The starting design was a 122-residue nanobody directed at the quinol monooxygenase YgiN from Paracidovorax valerianellae.

Target sequence: MPLPMTMTAAHVLISFTARPEAATTFQALMAQVRHDLPAVPGCRSVRVFTQHDDPCKVTLLETWASVAAHQAHIAQVVSSGAWDALAAHLSEAPESRYLNEMAD

Starting nanobody: QVQLVESGGGLVQAGASLRLSCAASGSPEILRGGIMGWYRQAPGKQRELVAAIVLLDGIANYADSVKGRFTISRDRAKNMVYLQMNSLKPEDTAVYYCNFNRLMLVNSPGSWGQGTQVTVSS

A model of the two together, with the target as the first chain:
């Protein structure tokens, strides 16, 4: 039985580009995100990747219980000031996309 | 397992300055990875962010209403965070709370101080 769209798992790909002078610090912050994010309500998993040959680029693949759970988390990160603190390390706006997993 | 103690509140006239202090205690590993900040709550209003600082590198951000007047800073050796509040206005009257969070684990129970009252008279 299909679930309502708000109850369907959300897969999110998020790509960050750090300023060169902040790259080492940003990778340390992303390691902390990898450790902490699974404890957030609705987060099912997170994987964090650094880009081959570019230490400024970090990509996250997250799975959430729903789009609503992910959006609630983002709202808390923004309202807390944590988003702005993180974004101060970036040279450009992050790119993010919701993804659908292809069925077997 | 972070404990927070605020100090520095008081009653002042408009245009005056105050400096709030927050002492954090907990394991160094937990404290290194966190964001500390100041929130305020006026009677009948929601608690709002005032300023936050990343403990690792000291990068700070501010609510629009306090930019240019308030400065957040930290002393990593003492695990202290300060809020320098200049050019105070009656609208700044509130209970000010120190907060600690790990970047993605914001607003956790037990990561708040007890609050310190700031009152600005016209």
């Amino acid at each position: 039985m299909p679930l309502p769209m708000t109850m369907t798992a959300a897969h999110v790909l998020i790509s960050f580009t750090a300023r060169p002078e902040a790259a080492t610090t940003f990778q340390a912050l992303m390691a902390q995100v990898r450790h902490d994010l699974p404890a957030v309500p609705g987060c099912r998993s997170v994987r964090v990747f650094t880009q081959h040959d570019d230490p400024c680029k970090v990509t996250l693949l997250e799975t959430w219980a729903s789009v609503a759970a992910h959006q609630a988390h983002i709202a808390q990160v923004v309202s807390s000031g944590a988003w702005d603190a993180l974004a101060a390390h970036l040279s450009e706006a992050p790119e993010s996309r919701y993804l659908n997993e292809m069925a077997d | 397992q972070v404990q927070l103690v605020e100090s520095g509140g008081g009653l002042v006239q408009a245009g005056a300055s105050l400096r709030l202090s927050c002492a954090a205690s907990g394991s160094p590993e937990i404290l290194r990875g966190g964001i500390m900040g100041w929130y305020r709550q006026a009677p009948g209003k929601q608690r709002e962010l005032v300023a936050a600082i990343v403990l690792l590198d000291g990068i700070a951000n501010y609510a629009d209403s306090v930019k240019g007047r308030f400065t957040i800073s930290r002393d990593r050796a003492k695990n202290m965070v300060y809020l320098q509040m200049n050019s105070l206005k009656p609208e700044d009257t509130a209970v000010y709370y120190c907060n600690f969070n790990r970047l993605m684990l914001v607003n956790s129970p037990g990561s708040w101080g007890q609050g310190t009252q700031v009152t600005v008279s016209s």

Residues are numbered sequentially along each chain, not by an antibody scheme. All structures and changes in binding described here were predicted by computation, and none was measured.

The nanobody sat against a mostly helical surface. In CDR3, L103 and M104 lay against target V33, with M104 also reaching L37, H73 and V77. Beside this largely hydrophobic patch, binder R102 formed a salt bridge with target D36. In CDR2, D57 and I59 met target H89, while I35 of CDR1 rested on target A82 and A85. Framework Y39 hydrogen-bonded to the backbone of target S80. Each mutant was made from, and compared with, the best design up to that point, called the current lead.

## Mutant 1: V106P

In CDR3, V106 touched target Q76 and S80. Its replacement by proline was predicted to be helpful, and the mutant became the current lead. P106 kept Q76 and exchanged S80 for V77, while the backbone of binder G33 gained a hydrogen bond to target Q32. Proline restricts the backbone and may have steadied the loop.

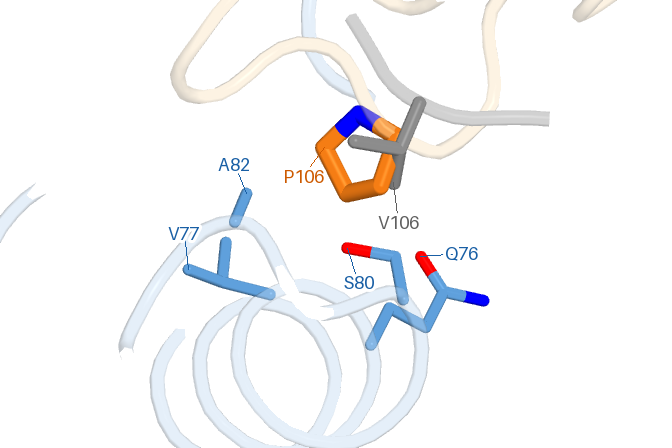
V106P near target Q76, V77 and S80, with the old side chain in gray, the new one in orange and target residues in blue. Throughout, dashed lines are the polar contacts of just the one model drawn; a bond that most other predictions lack is treated as absent in the text.

## Mutant 2: L103F+L105W

Two CDR3 leucines became aromatic: L103, which in the current lead contacted target V33, A82 and L86, and L105, which lay on D36. Computed binding fell sharply. F103 met target L29, A85 and L86, W105 reached A39 and V40, and binder G33 lost its hydrogen bond. The rings may have been too bulky for the loop to sit as before.

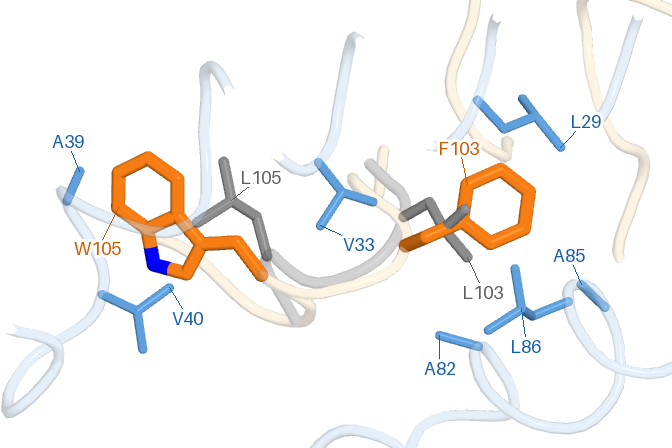
L103F+L105W among target L29, V33, A39, V40 and L86.

## Mutant 3: D57K+I59R

In CDR2, D57 touched target T25 and hydrogen-bonded to H89, while I59 rested on A88 and H89. With both made positively charged, the design ranked far worse. It could not be placed reliably on the target, so its contacts were unknown. Loss of the aspartate's hydrogen bond and repulsion from nearby target R19 were possible causes.

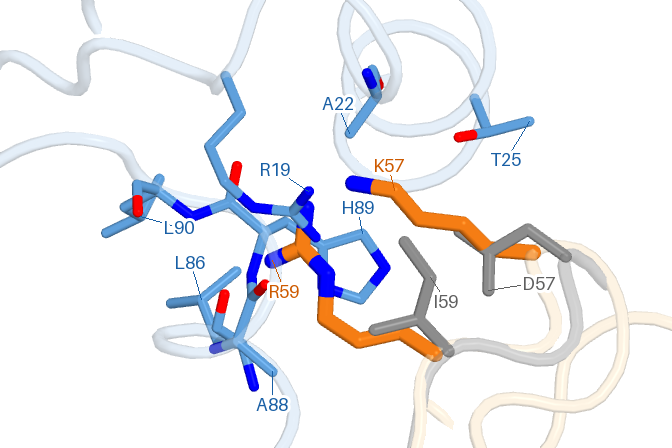
D57K+I59R laid onto the earlier design's pose, near target R19, T25, A88 and H89.

## Mutant 4: I59V

This mutation removed one carbon from the CDR2 side chain facing target A88 and H89. The mutant was inferior by the score. Valine retained both partners, though the shorter side chain may have covered them less fully.

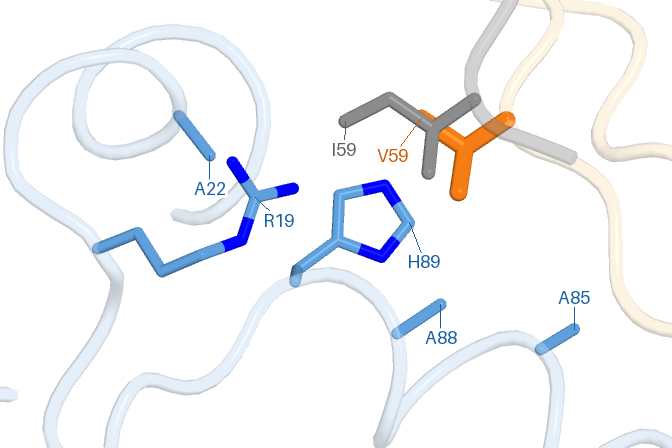
I59V beside target A88 and H89.

## Mutant 5: I59V+P106V

The same shortening of I59, next to target A88 and H89, was paired with reversal of binder P106, which touched target Q76 and V77. The pair was expected to reduce affinity. V59 kept only H89, V106 returned to Q76 and S80, and binder V54 lost contact with target L29 and H89. The result agreed with the earlier single mutations at both positions.

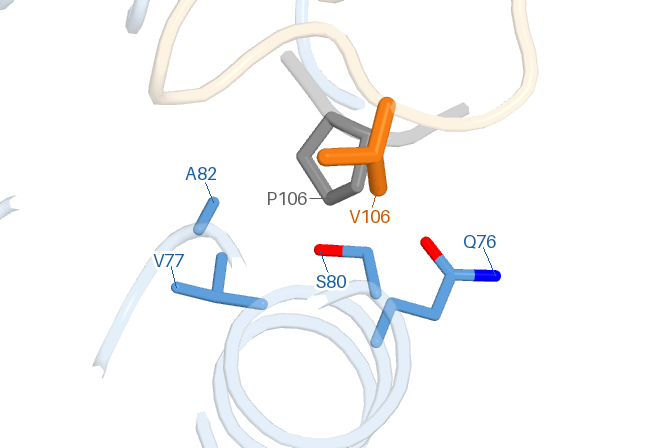
P106V beside target Q76, V77 and S80.

## Mutant 6: L103M

L103, lodged against target V33, A82 and L86, was changed to unbranched methionine. Computed binding went down. M103 touched target L29 and L86 but no longer V33 or A82, and binder I35 lost target A85. The patch probably suited the shape of leucine better than a more flexible chain of similar size.

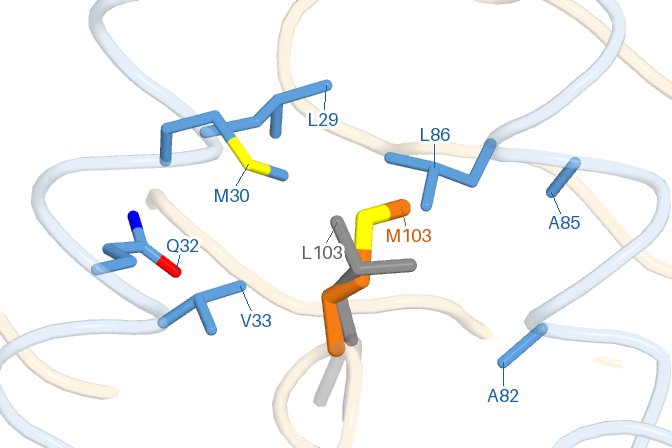
L103M among target L29, V33, A82 and L86.

## Mutant 7: I59M+L103W

Methionine replaced I59 at target A88 and H89, and tryptophan replaced L103 at target V33, A82 and L86. The combination was predicted to be harmful. M59 kept the same partners, and W103 contacted target L29, V33 and L86 and hydrogen-bonded to Q32. Binder G33, however, lost its own bond to Q32, and other contacts were rearranged. Making room for the large ring may have cost more than it returned, although the methionine could also have contributed.

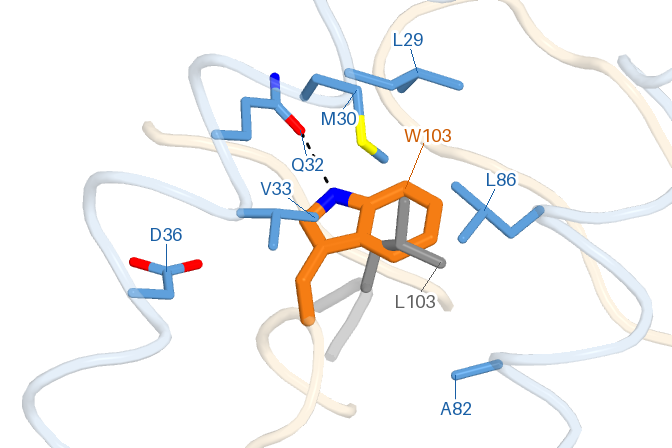
L103W among target L29, Q32, V33 and L86.

## Mutant 8: P28I+M104F

P28 in CDR1 had no lasting contact with the target, whereas M104 in CDR3 touched target V33 and V77 in the current lead. Mutating both left computed binding essentially unchanged, and the pair was not carried forward. I28 also made no steady contact. F104 added target L37, H73 and L86, and binder N101 gained a hydrogen bond to the backbone of target S80. The site appeared to have room for a phenyl ring, but the extra contacts brought the pair no net benefit.

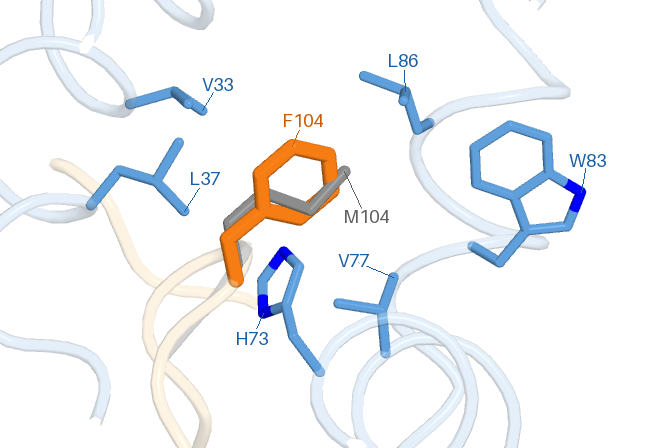
M104F among target V33, L37, H73, V77 and L86.

## Mutant 9: G33L+L56P

G33 in CDR1 bonded through its backbone to target Q32, and L56 in CDR2 leaned on target L29. The double mutant was far inferior by the score. L33 kept the bond and touched target A28, but P56 met T25 instead of L29. Binder V54 also lost target L29, and binder I35 lost A82. Removing a glycine and adding a proline both limit backbone shape, and either may have disturbed these loops.

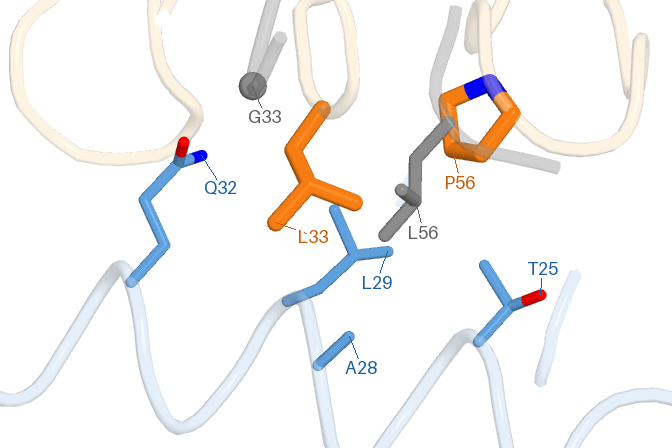
G33L+L56P near target T25, A28, L29 and Q32.

## Mutant 10: L56F+M104W

Larger aromatic residues replaced L56, on target L29, and M104, on target V33 and V77. A large drop in affinity was predicted, and no dependable binding arrangement emerged. Tryptophan may have overfilled a space that accepted phenylalanine, but L56F could equally have been responsible.

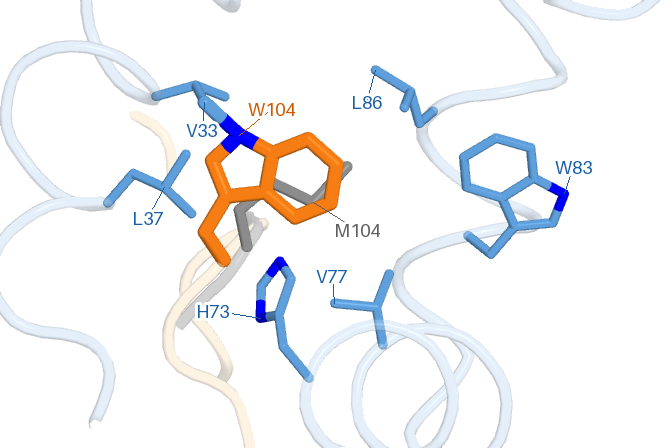
M104W among target V33, L37, H73, V77 and W83.

## Mutant 11: R102Y+L103V

R102 lay against target Q32 and paired with D36, while its neighbor L103 contacted target V33, A82 and L86. This mutant ranked much worse, and its position on the target was uncertain. It removed a positive charge and shortened a hydrophobic side chain together, probably weakening the hold of CDR3.

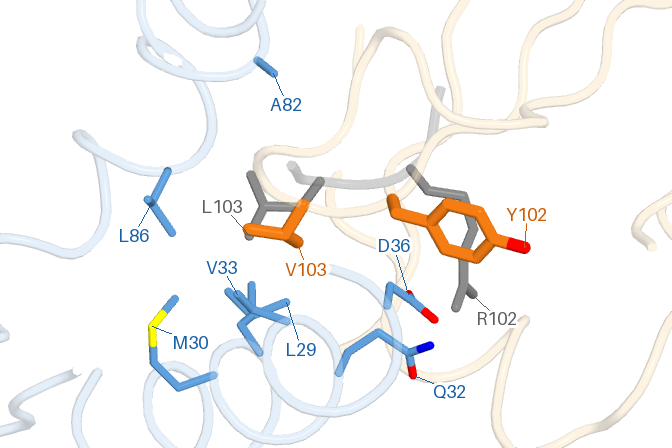
R102Y+L103V near target Q32, V33, D36 and L86.

## Mutant 12: I30D+I59L

I30 in CDR1 had no stable target partner, and I59 rested on target A88 and H89. Computed binding declined when they became aspartate and leucine. D30 found no partner either, and L59 kept both. Binder Y39 and M104 gained contacts, while G33 lost its bond to target Q32. These mixed changes did not clearly explain the decline.

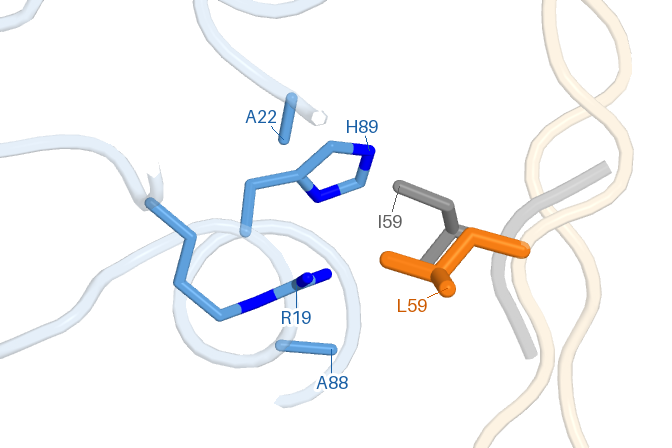
I59L near target R19, A22, A88 and H89.

## Mutant 13: G33H+L56F

Rings were introduced at G33, whose backbone bonded to target Q32, and at L56, which touched target L29. The pair was predicted to be very harmful, and the complex could not be modelled with confidence. Like mutants 9 and 10, it suggested little tolerance for change beside this target helix, although neither position was ever mutated alone.

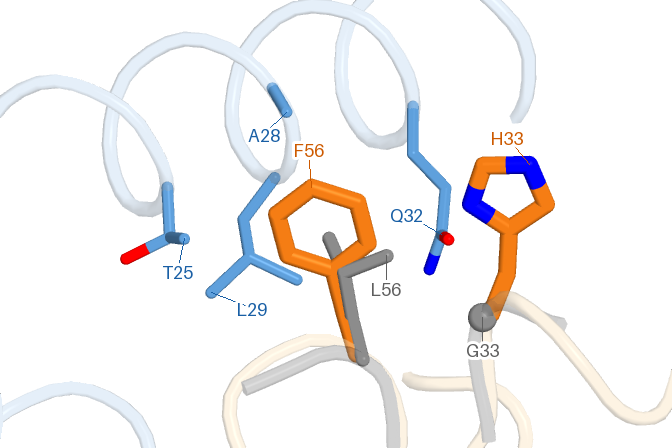
G33H+L56F laid onto the earlier design's pose, near target T25, A28, L29 and Q32.

## Mutant 14: R102L

Here only R102 was changed, replacing the side chain that touched target Q32 and formed the salt bridge with D36. Leucine was expected to reduce affinity greatly, and the mutant had no well-defined placement. Since leucine has neither the charge nor the reach of arginine, the result pointed to the salt bridge as a likely anchor.

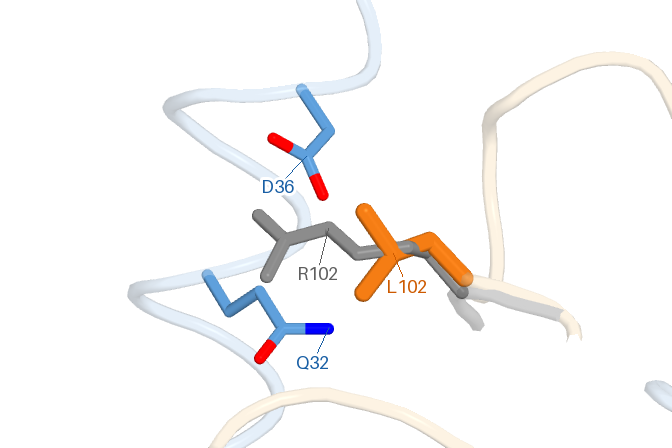
R102L laid onto the earlier design's pose, beside target Q32 and D36.

## Mutant 15: L103I+P106R

Within CDR3, L103 contacted target V33, A82 and L86, and P106 contacted Q76 and V77. Computed binding dropped steeply with the two mutations. I103 exchanged target A82 for L29, and R106 left both former partners for target P41. Loss of proline's rigidity, the altered branching at position 103, or both may have unsettled the loop.

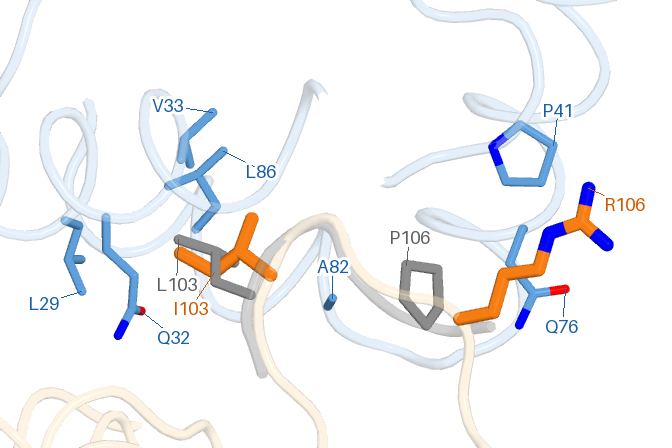
L103I+P106R near target L29, V33, P41, Q76 and L86.

## Mutant 16: L105F

L105 lay against target D36, the salt-bridge partner of binder R102. With phenylalanine there, the design ranked far worse. F105 kept D36 and added target A39 and V40, so the contacts alone did not account for the result. A bulky nonpolar ring may have been poorly suited to the edge of a charged pair, which would also fit mutant 2.

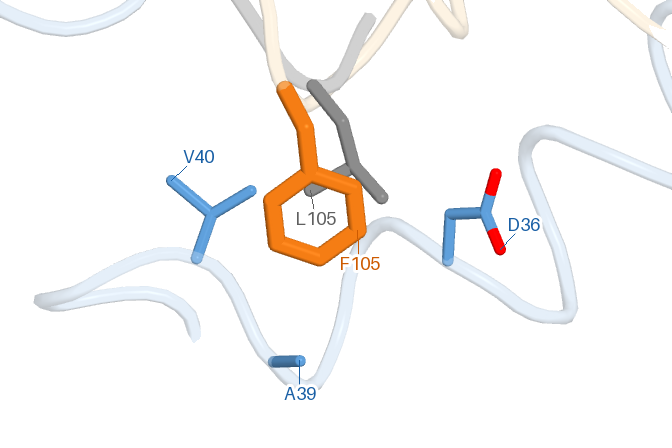
L105F beside target D36, A39 and V40.

## Mutant 17: I59W+M104F

The current lead still carried only V106P, with I59 on target A88 and H89 and M104 on target V33 and V77. Making both aromatic was expected to enhance affinity, and this mutant became the current lead. The nanobody shifted on the target. W59 lay against target A22, T25 and H89 and hydrogen-bonded to the backbone of E21, while F104 contacted V33, L37, H73 and V77. The bond to target Q32 passed from binder G33 to G34, and binder Y39 switched its bond from the backbone of target S80 to G81. Because M104F had brought no gain alongside P28I, the longer reach of W59 plausibly mattered, but it was not tested alone.

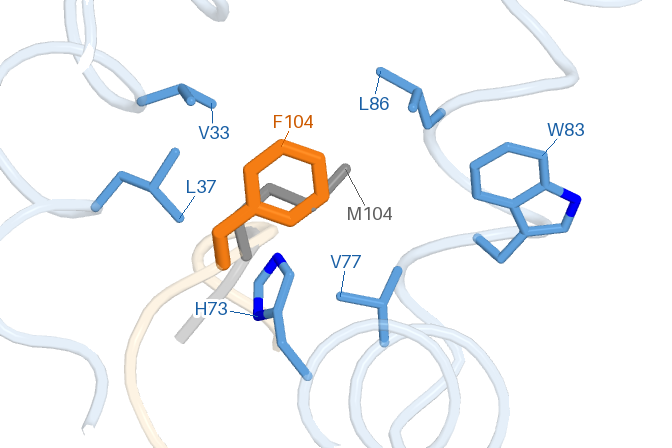
M104F surrounded by target V33, L37, H73 and V77.

## Mutant 18: W59F+L105N

W59, spanning target E21, A22, T25 and H89, was reduced to phenylalanine, and L105, on target D36, became polar asparagine. The mutant was superior by the score and became the current lead. F59 touched the same residues without the hydrogen bond to E21, and N105 hydrogen-bonded to D36. Binder N61 gained a bond to target H89 and P106 reached target A39, while binder G34 lost its bond to Q32. A smaller ring apparently sufficed at position 59, and an amide probably suited the aspartate better than leucine did, though the two effects were not separated.

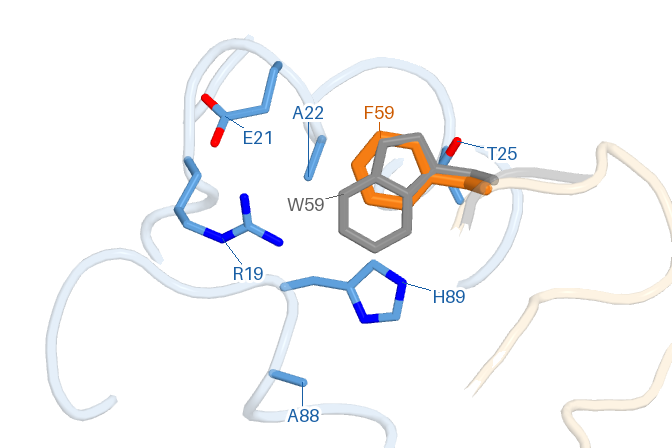
W59F among target E21, A22, T25 and H89.

## Final design and target preferences

The best design overall was mutant 18, which carried I59F+M104F+L105N+V106P relative to the start. It ranked far better than the starting nanobody, and its interface was predicted with confidence.

Final sequence: QVQLVESGGGLVQAGASLRLSCAASGSPEILRGGIMGWYRQAPGKQRELVAAIVLLDGFANYADSVKGRFTISRDRAKNMVYLQMNSLKPEDTAVYYCNFNRLFNPNSPGSWGQGTQVTVSS

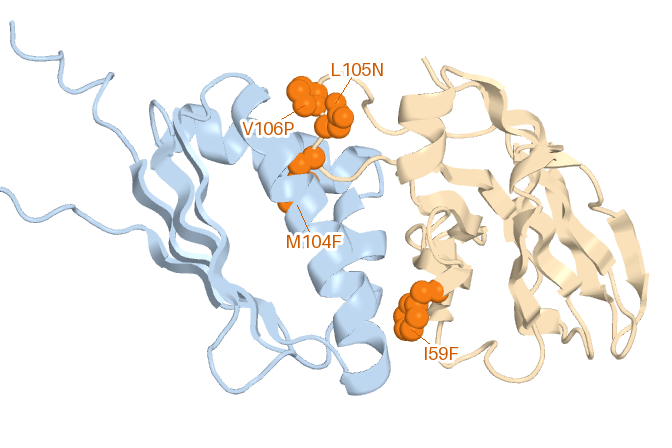
The whole final complex, with the target in pale blue, the binder in pale orange and side chains that differ from the start as orange spheres.

The predictions favored a binder whose CDR3 placed hydrophobic side chains between the target's helices and polar ones beside D36. Leucine was preferred at binder position 103, against target L29, V33 and L86, and phenylalanine fitted at 104, against V33, L37, H73 and V77. Target D36 was best served by arginine at 102 together with asparagine at 105, and proline was favored over valine at 106. In CDR2, an aromatic residue at 59, in the company of F104, covered target A22, T25 and H89.

The clearest changes to avoid were loss of the arginine at 102, an aromatic ring at 105, methionine at 103 and valine at 59. Every other replacement of L103 also ranked worse, as did positive charges at 57 and 59, tryptophan at 104, arginine at 106 and changes to G33 or L56, though all of these were seen only in pairs. Overall, the predictions favored side chains matched to the local shape and polarity over those that simply touched more of the target.